Target, a bacterial antitoxin SocA-like Panacea domain-containing protein: MLTSLDVAEYFISMQTDDAGDAISNLKLQKLLYYAQGYSLALRDGPLFNDDFQAWEHGPVIPAIYRRFSKYRSGAIPKPENFSLKKYSAEEREFLDDIYYTYGQFSAWALREMSHQTTPWKEAARNEIISRESMKQFFKTQVDNDQTQTIPNHC

Starting nanobody (VHH): DVQLQESGGGSVQAGGSLTLSCTASGLIFRIPGMGWYRQAPGKERELIATIVGRVDTEYKDSVQGRFIITRDNTGDNTKSTVTLQMNRLKPEDTAVYYCNTLRMRDYERTWGQGTRVTVSS

Structure prediction before any mutation:
């Protein structure tokens, strides 16, 4: 199982040389949120063991936030010795799907999107967002809506 | 490969409304993201509205509050129907409008013919 830092470094490593594609701490937290949510829905399990908390600016993993807090709102530098060896082919394909879908959005756009998700909206501020709430919500985002025939365990 | 069909374009007076429609078929994407793009004469194609899943929407500032993207996920996850409700149209909205998936891999993305919108003063 990957750590949340392993996934964070994967996304940071994918930044292009263009300054407009920079990943800030805020953007990173949102990429992690969508990665975990879709993992729970599509892979039937968590991508990492850390829990999110429902902060004012959206879901956050506090340990990852503190790790990168010295960059404030600026771009997080790419890891110097990044290696793909720890990631399986399936893990890389999944992380690429997340990055190429969500990575084009600004940190502010991702913040606003995360505020629309049930897990953040219904969690008490600064409290843990349950994995079950995330799993139920993100399943509704990928399942076809046959209103009364598709299980929705929100 | 993804097949894209845009429709609903036309000519309208400033202040008017149009509804664009898009059907994307031919490939199941695990994360269902669709976007509307537009290309004005002499300008680059720009992403103006996005939807991921059913609720994750984002709009370019120039269309925020006037355009509404919605997604119809009925029945079949190999097809996605997305609409763009365009209200209070301005001459600056004149462009060819395209839909596509949100994946950014340029060499995997093909474009439809688009649907032309012309807004007269």
């Amino acid at each position: 199982m990957l750590t949340s830092l392993d996934v964070a470094e994967y996304f940071i490593s994918m930044q292009t040389d263009d300054a407009g594609d920079a990943i800030s701490n805020l953007k990173l937290q949102k990429l992690l949120y969508y990665a975990q949510g879709y993992s729970l829905a599509l892979r039937d399990g968590p991508l990492f063991n850390d829990d999110f908390q429902a902060w004012e600016h959206g879901p956050v993993i506090p340990a990852i936030y503190r790790r990168f807090s010295k960059y404030r709102s600026g771009a997080i530098p790419k890891p110097e010795n990044f290696s793909l060896k720890k990631y399986s082919a399936e893990e890389r394909e999944f992380l690429d799907d997340i990055y190429y879908t969500y990575g084009q959005f600004s940190a502010w756009a991702l913040r606003e999107m995360s505020h629309q998700t049930t897990p953040w909206k219904e969690a008490a501020r600064n409290e843990i967002i349950s994995r079950e709430s995330m799993k139920q919500f993100f399943k509704t985002q990928v399942d076809n809506d046959q209103t009364q025939t598709i299980p929705n365990h929100c | 490969d993804v097949q894209l069909q845009e429709s609903g374009g036309g000519s309208v007076q400033a202040g008017g409304s149009l509804t664009l429609s898009c059907t994307a078929s031919g490939l199941i994407f695990r994360i269902p993201g669709m976007g509307w793009y537009r290309q004005a004469p002499g300008k680059e194609r720009e992403l103006i509205a996005t939807i991921v899943g059913r609720v994750d929407t984002e709009y370019k500032d120039s269309v925020q509050g006037r355009f509404i993207i919605t997604r119809d996920n009925t029945g079949d996850n190999t097809k996605s129907t997305v609409t763009l409700q365009m209200n209070r149209l301005k001459p600056e909205d004149t462009a060819v409008y395209y839909c596509n998936t949100l994946r950014m891999r340029d060499y995997e993305r093909t474009w439809g013919q688009g649907t032309r919108v012309t807004v007269s003063s």

All structures and binding effects described here are predicted by computation, and none has been measured in a laboratory.

The site is a mostly helical surface that mixes aromatic and aliphatic side chains with acidic ones. In the starting design, the nanobody's CDR1 lies against target Y38, F94, D97, I98, T101 and V142. CDR2 covers a patch that includes target Y102, F105, M113, F137 and Q141, while CDR3 meets target D97, Y100 and Q104. Residues are numbered sequentially along each chain, without an antibody numbering scheme. Each variant is built on and compared with the current lead, the best design so far, which is initially the starting nanobody.

## Variant 1: I31N+P32H

I31N+P32H gives a large predicted loss. In the current lead, I31 of CDR1 rests against target Y38, D97, I98 and T101, and P32 touches target V142. The variant has no reliably modelled pose, so its contacts are unknown. Both substitutions bring polar groups to a largely hydrophobic patch, and removing proline may also loosen the loop, but their effects cannot be separated.

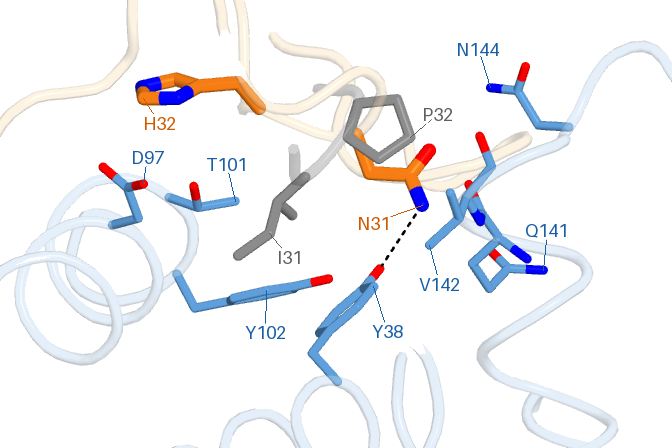
I31N+P32H near target Y38, D97, T101 and V142, with old side chains in gray, new ones in orange and target residues in blue. Here and below, any dashes link polar atoms that lie close in one sampled model; the discussion ignores those that don't recur across predictions.

## Variant 2: V52S

V52S is strongly disfavored by the calculation. Binder V52, in CDR2, nestles among target T101, Y102 and F105, and no dependable complex emerges with serine. A small hydroxyl side chain probably fills the space beside two aromatic rings poorly and is costly to remove from water.

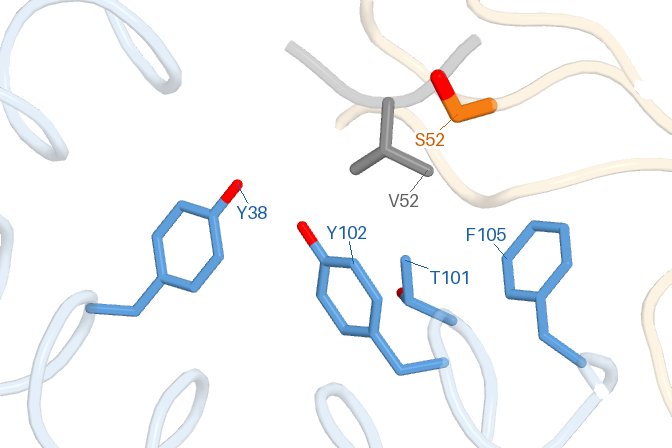
V52S beside target Y38, T101, Y102 and F105.

## Variant 3: R54L

With R54L, the nanobody is expected to be a weaker binder. R54 of CDR2 hydrogen-bonds to target Q141 through its backbone, which leucine could do too, so that contact does not explain the result. The variant's placement is uncertain. One possibility is that a positive charge is useful near target D143 and D145.

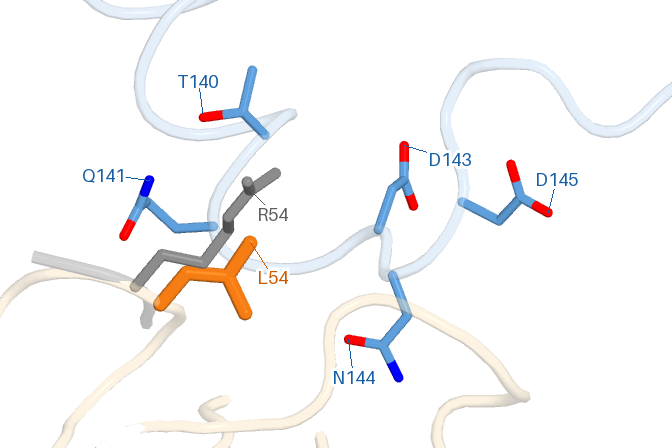
R54L with target T140, Q141, D143 and D145.

## Variant 4: G53K

The calculation strongly disfavors G53K. Binder G53, in CDR2, only grazes target Y38 and Q141, and the lysine variant cannot be placed with confidence. Light contact need not mean spare room: glycine may fit a narrow gap or permit a backbone turn that other residues resist.

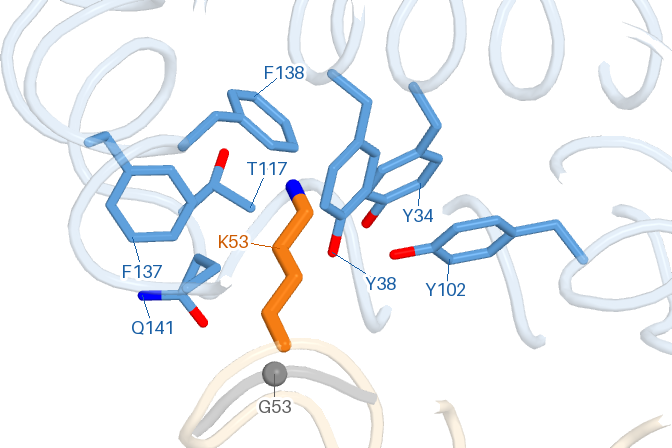
G53K laid onto the current lead's pose, among target Y38, Y102, F137 and Q141.

## Variant 5: T50N+R103K

T50N+R103K brings a predicted loss. In the current lead, T50 of CDR2 leans on target F105, and R103 of CDR3 forms a salt bridge with target D97. The new contacts are unresolved. Asparagine lacks threonine's methyl group, while lysine keeps the charge but offers a different hydrogen-bonding geometry, so either could be responsible.

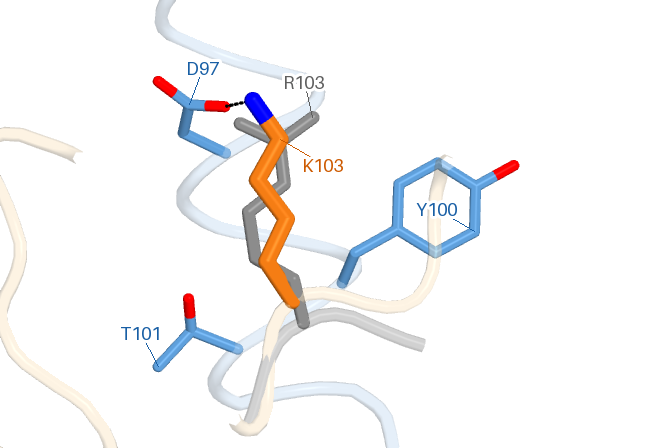
R103K beside target D97, Y100 and T101.

## Variant 6: R54I+V55A

R54I+V55A is expected to make a much weaker binder. These CDR2 neighbors originally supply a backbone hydrogen bond to target Q141 and nonpolar contact with target F137, respectively. The variant yields no trustworthy pose. Losing the charge at binder position 54 may matter again, and alanine offers less surface than valine without adding a polar group.

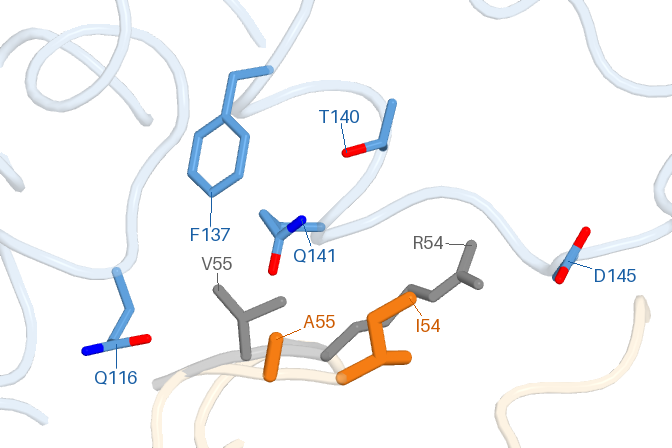
R54I+V55A laid onto the current lead's pose, near target F137, T140 and Q141.

## Variant 7: V52G+M104L

For V52G+M104L, the predicted loss is large. Glycine removes the CDR2 side chain that meets target T101, Y102 and F105. Leucine replaces a CDR3 methionine that lies against target Y100 and Q104 and shares a backbone hydrogen bond with the former. The binding arrangement becomes uncertain. Given V52S, the missing valine could suffice as an explanation, which leaves M104L itself unjudged.

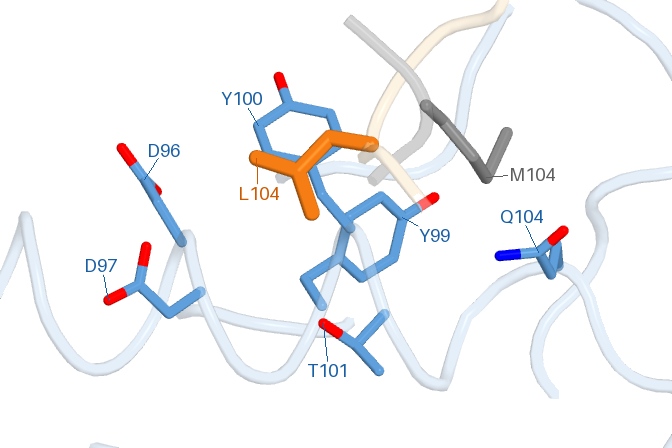
M104L superimposed on the current lead's pose, beside target Y99, Y100 and Q104.

## Variant 8: V55E

V55E is disfavored by the calculation. The CDR2 valine touches target F137, whereas the glutamate's contacts cannot be established. A carboxylate is probably a poor partner for that nonpolar ring, and it also adds negative charge near an acidic stretch of the target.

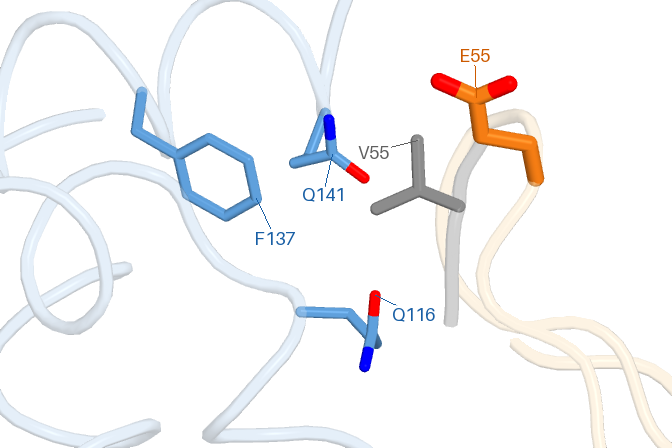
V55E with target Q116, F137 and Q141.

## Variant 9: R54G+R103L

R54G+R103L produces a large predicted loss, with no well-defined complex. Leucine cannot reproduce the salt bridge from binder R103 to target D97, and glycine may loosen the CDR2 backbone that bonds to target Q141. Removing two positive charges plausibly suits this acidic surface badly, though the share of each is unknown.

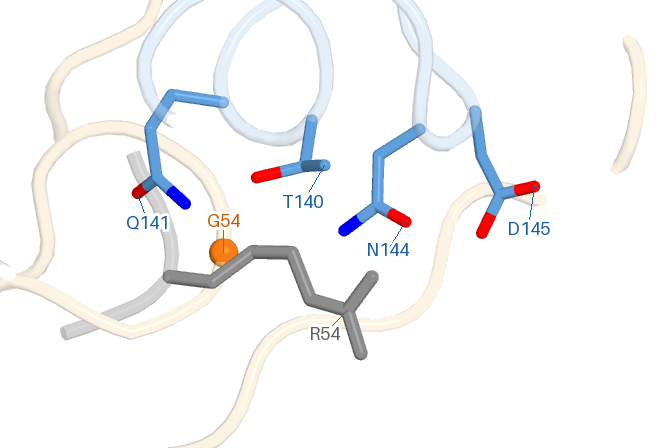
R54G near target T140, Q141, N144 and D145.

## Variant 10: I31Y

The I31Y variant is expected to be a far weaker binder. The CDR1 isoleucine fits among target Y38, D97, I98 and T101, and the model finds no convincing arrangement with tyrosine. Together with variant 1, this suggests a preference for a compact nonpolar side chain.

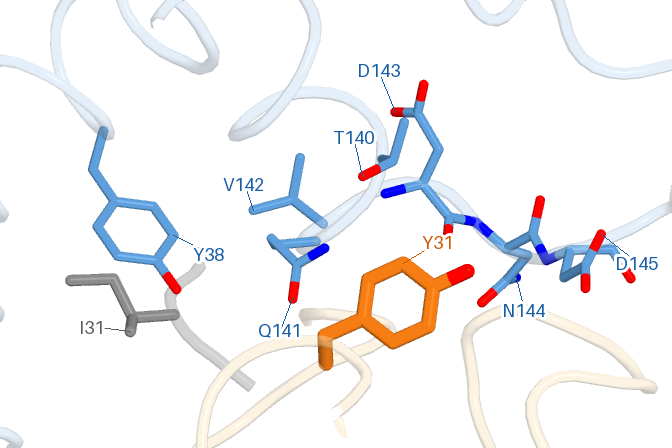
I31Y laid onto the current lead's pose, near target Y38, Q141 and V142.

## Variant 11: G53F+R103S

G53F+R103S is heavily disfavored. It puts a ring where the CDR2 glycine just brushes target Y38 and Q141, and removes the CDR3 charge that pairs with target D97. Crowding and a lost salt bridge are both plausible causes, but the pose is too uncertain to confirm either. The starting nanobody is still the current lead.

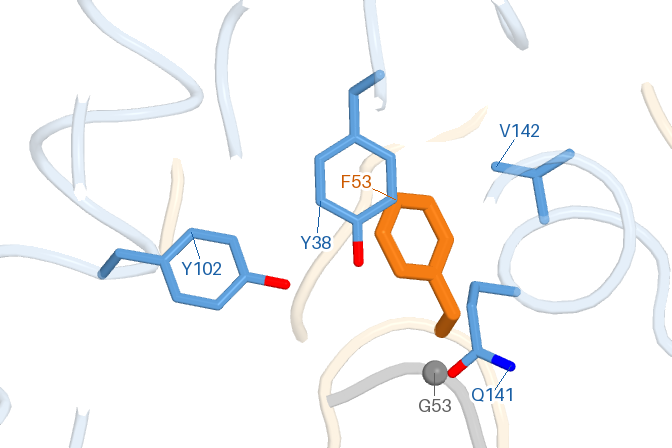
G53F beside target Y38, Y102, Q141 and V142.

## Variant 12: D56I+M104W

D56I+M104W gives a large predicted gain. In CDR2, D56 hydrogen-bonds to target Y34 and Y102 and lies against Y34 and M113. Isoleucine gives up those bonds and sits against target M113 and F137, a natural match for a hydrocarbon side chain. The aspartate's bonds may not have repaid the cost of partly burying its charge.

In CDR3, W104 retains methionine's contacts with target Y100 and Q104, including the backbone bond to Y100. Its broad indole ring also reaches target D21, Y99 and G103.

Elsewhere, binder T57 gains a backbone hydrogen bond to target Q116, binder R103 settles against target Y100, and binder R105 hydrogen-bonds to target T16. Binder V52 loses touch with target T101. Better packing probably underlies the gain, although neither substitution is tested alone. Both are carried forward in the current lead.

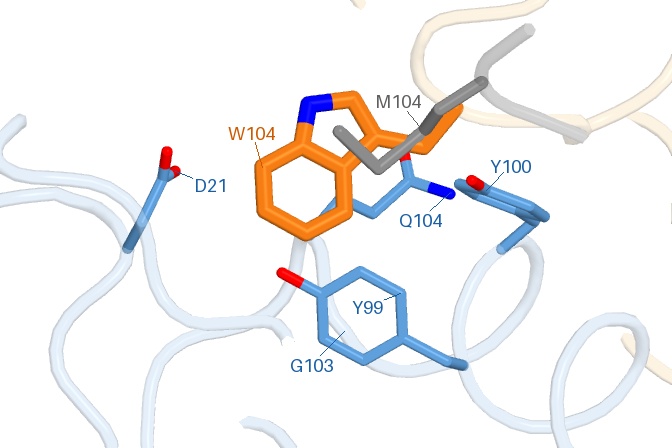
M104W with target D21, Y99, Y100, G103 and Q104.

## Variant 13: G53D

G53D is strongly disfavored relative to the current lead. The CDR2 glycine lightly touches target Q141, whereas the aspartate variant adopts a different pose in which the new residue only skims target M113. The shift suggests that the original arrangement cannot easily accommodate this side chain, in keeping with the lysine and phenylalanine variants.

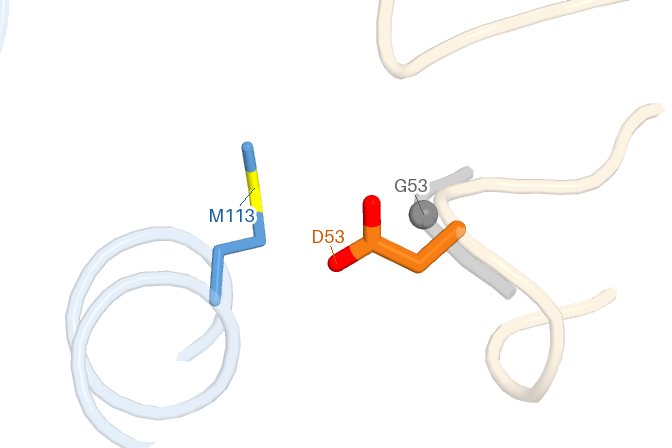
G53D near target M113, with the old binder laid onto the new pose.

## Variant 14: R30N+I31D

R30N+I31D leads to a large predicted loss. In the current lead's CDR1, R30 forms salt bridges with target E90 and D97 and rests on F94, while I31 contacts target Y38, D97, I98 and T101. No reliable pose remains. The pair removes a positive charge and puts an acid in a mostly nonpolar spot beside target D97, probably harming both electrostatics and packing.

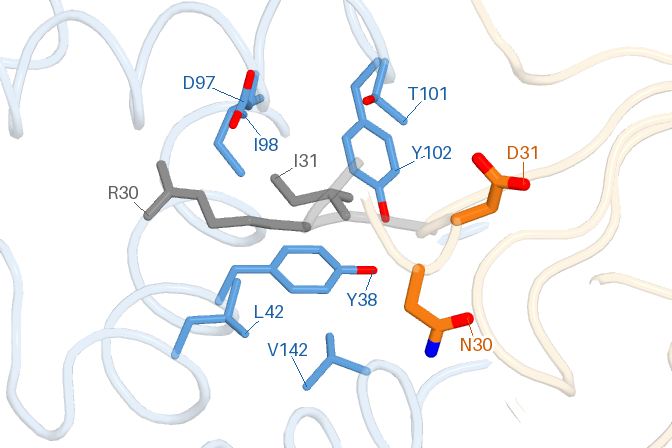
R30N+I31D superimposed on the current lead's pose, near target Y38, D97, I98 and T101.

## Variant 15: G53Q+W104V

With G53Q+W104V, a much weaker binder is expected. Valine is likely too small to span the surface that the CDR3 tryptophan covers, across target D21, Y99, Y100, G103 and Q104. Glutamine adds bulk at the CDR2 glycine next to target Q141. The variant's contacts are undetermined, and either change could account for the loss.

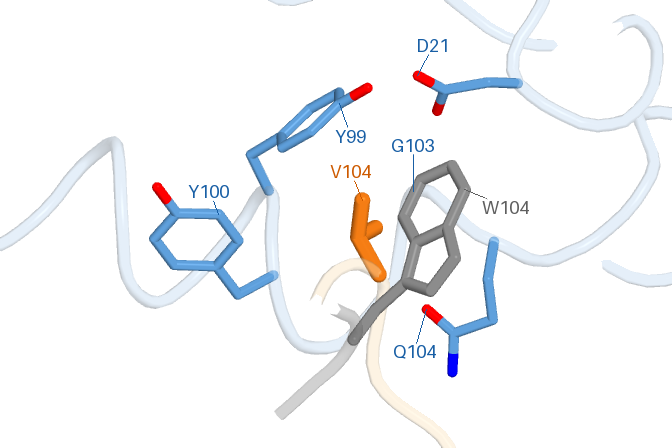
W104V beside target D21, Y99, Y100, G103 and Q104.

## Variant 16: F29S

F29S is favored by the calculation and joins the current lead. Neither phenylalanine nor serine makes a persistent target contact at this CDR1 position, so the contacts do not explain the gain. An indirect effect on the loop carrying binder R30 and I31 is possible.

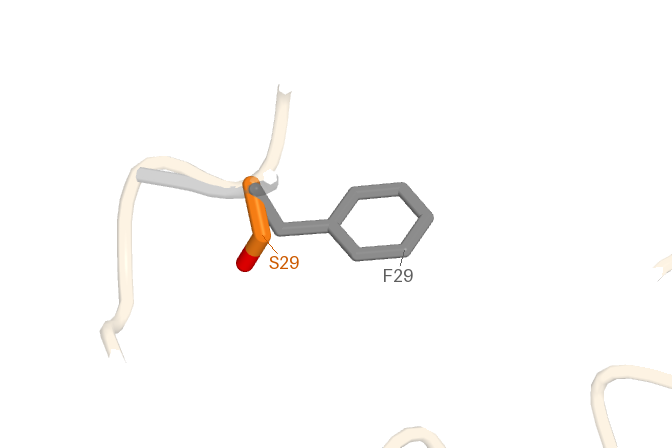
F29S in the binder, with no target residue close enough to be drawn.

## Variant 17: R54K+V55S

R54K+V55S is expected to make a stronger binder, and both substitutions are kept. In the current lead's CDR2, R54 hydrogen-bonds to the backbone of target T140 and D143, and V55 touches target F137. Both also bond through their own backbones to target Q141.

Of these interactions, only the bonds to target Q141 persist, but binder K54 now also lies against that glutamine and binder S55 adds a side-chain hydrogen bond to it. Elsewhere, binder I31 loses contact with target T101. Engaging target Q141 more closely while keeping a positive charge may explain why this pair fares better than R54L, V55E or R54I+V55A, though neither substitution can be credited alone.

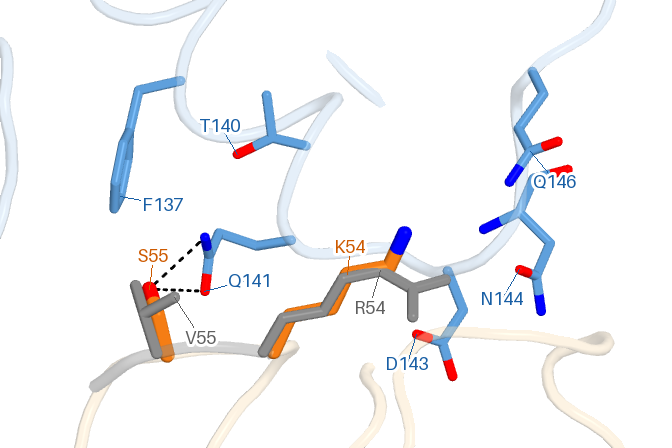
R54K+V55S with target F137, T140, Q141 and D143.

## The resulting design

The best design overall carries F29S+R54K+V55S+D56I+M104W and shows a large predicted gain over the starting nanobody.

Its sequence: DVQLQESGGGSVQAGGSLTLSCTASGLISRIPGMGWYRQAPGKERELIATIVGKSITEYKDSVQGRFIITRDNTGDNTKSTVTLQMNRLKPEDTAVYYCNTLRWRDYERTWGQGTRVTVSS

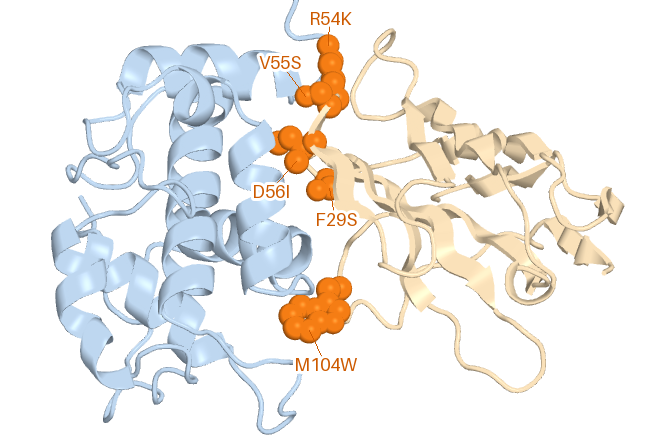
The whole final complex, with the target in pale blue, the binder in pale orange and side chains that differ from the start as orange spheres.

## What this target wants from a binder

The predictions favor nonpolar side chains sized to each patch. In the confidently modelled final interface, binder I31 meets target Y38 and I98, and binder V52 meets target Y102 and M113. The largest predicted gain comes from combining an aliphatic residue at binder position 56, against target M113 and F137, with a broad aromatic at binder position 104, against target Y99, Y100 and Q104.

Around this packing, the calculation favors designs that keep binder R30 and R103 paired with target D97, although neither arginine is changed in isolation. Near target Q141, it prefers a basic residue at binder position 54 together with a small hydrogen-bonding one at 55. Serine is favored over phenylalanine at binder position 29, for reasons the interface does not reveal.

On the binder, the predictions argue against replacing G53, making position 31 polar or bulky, shrinking V52, removing the positive charge at 54 or placing an acid at 55.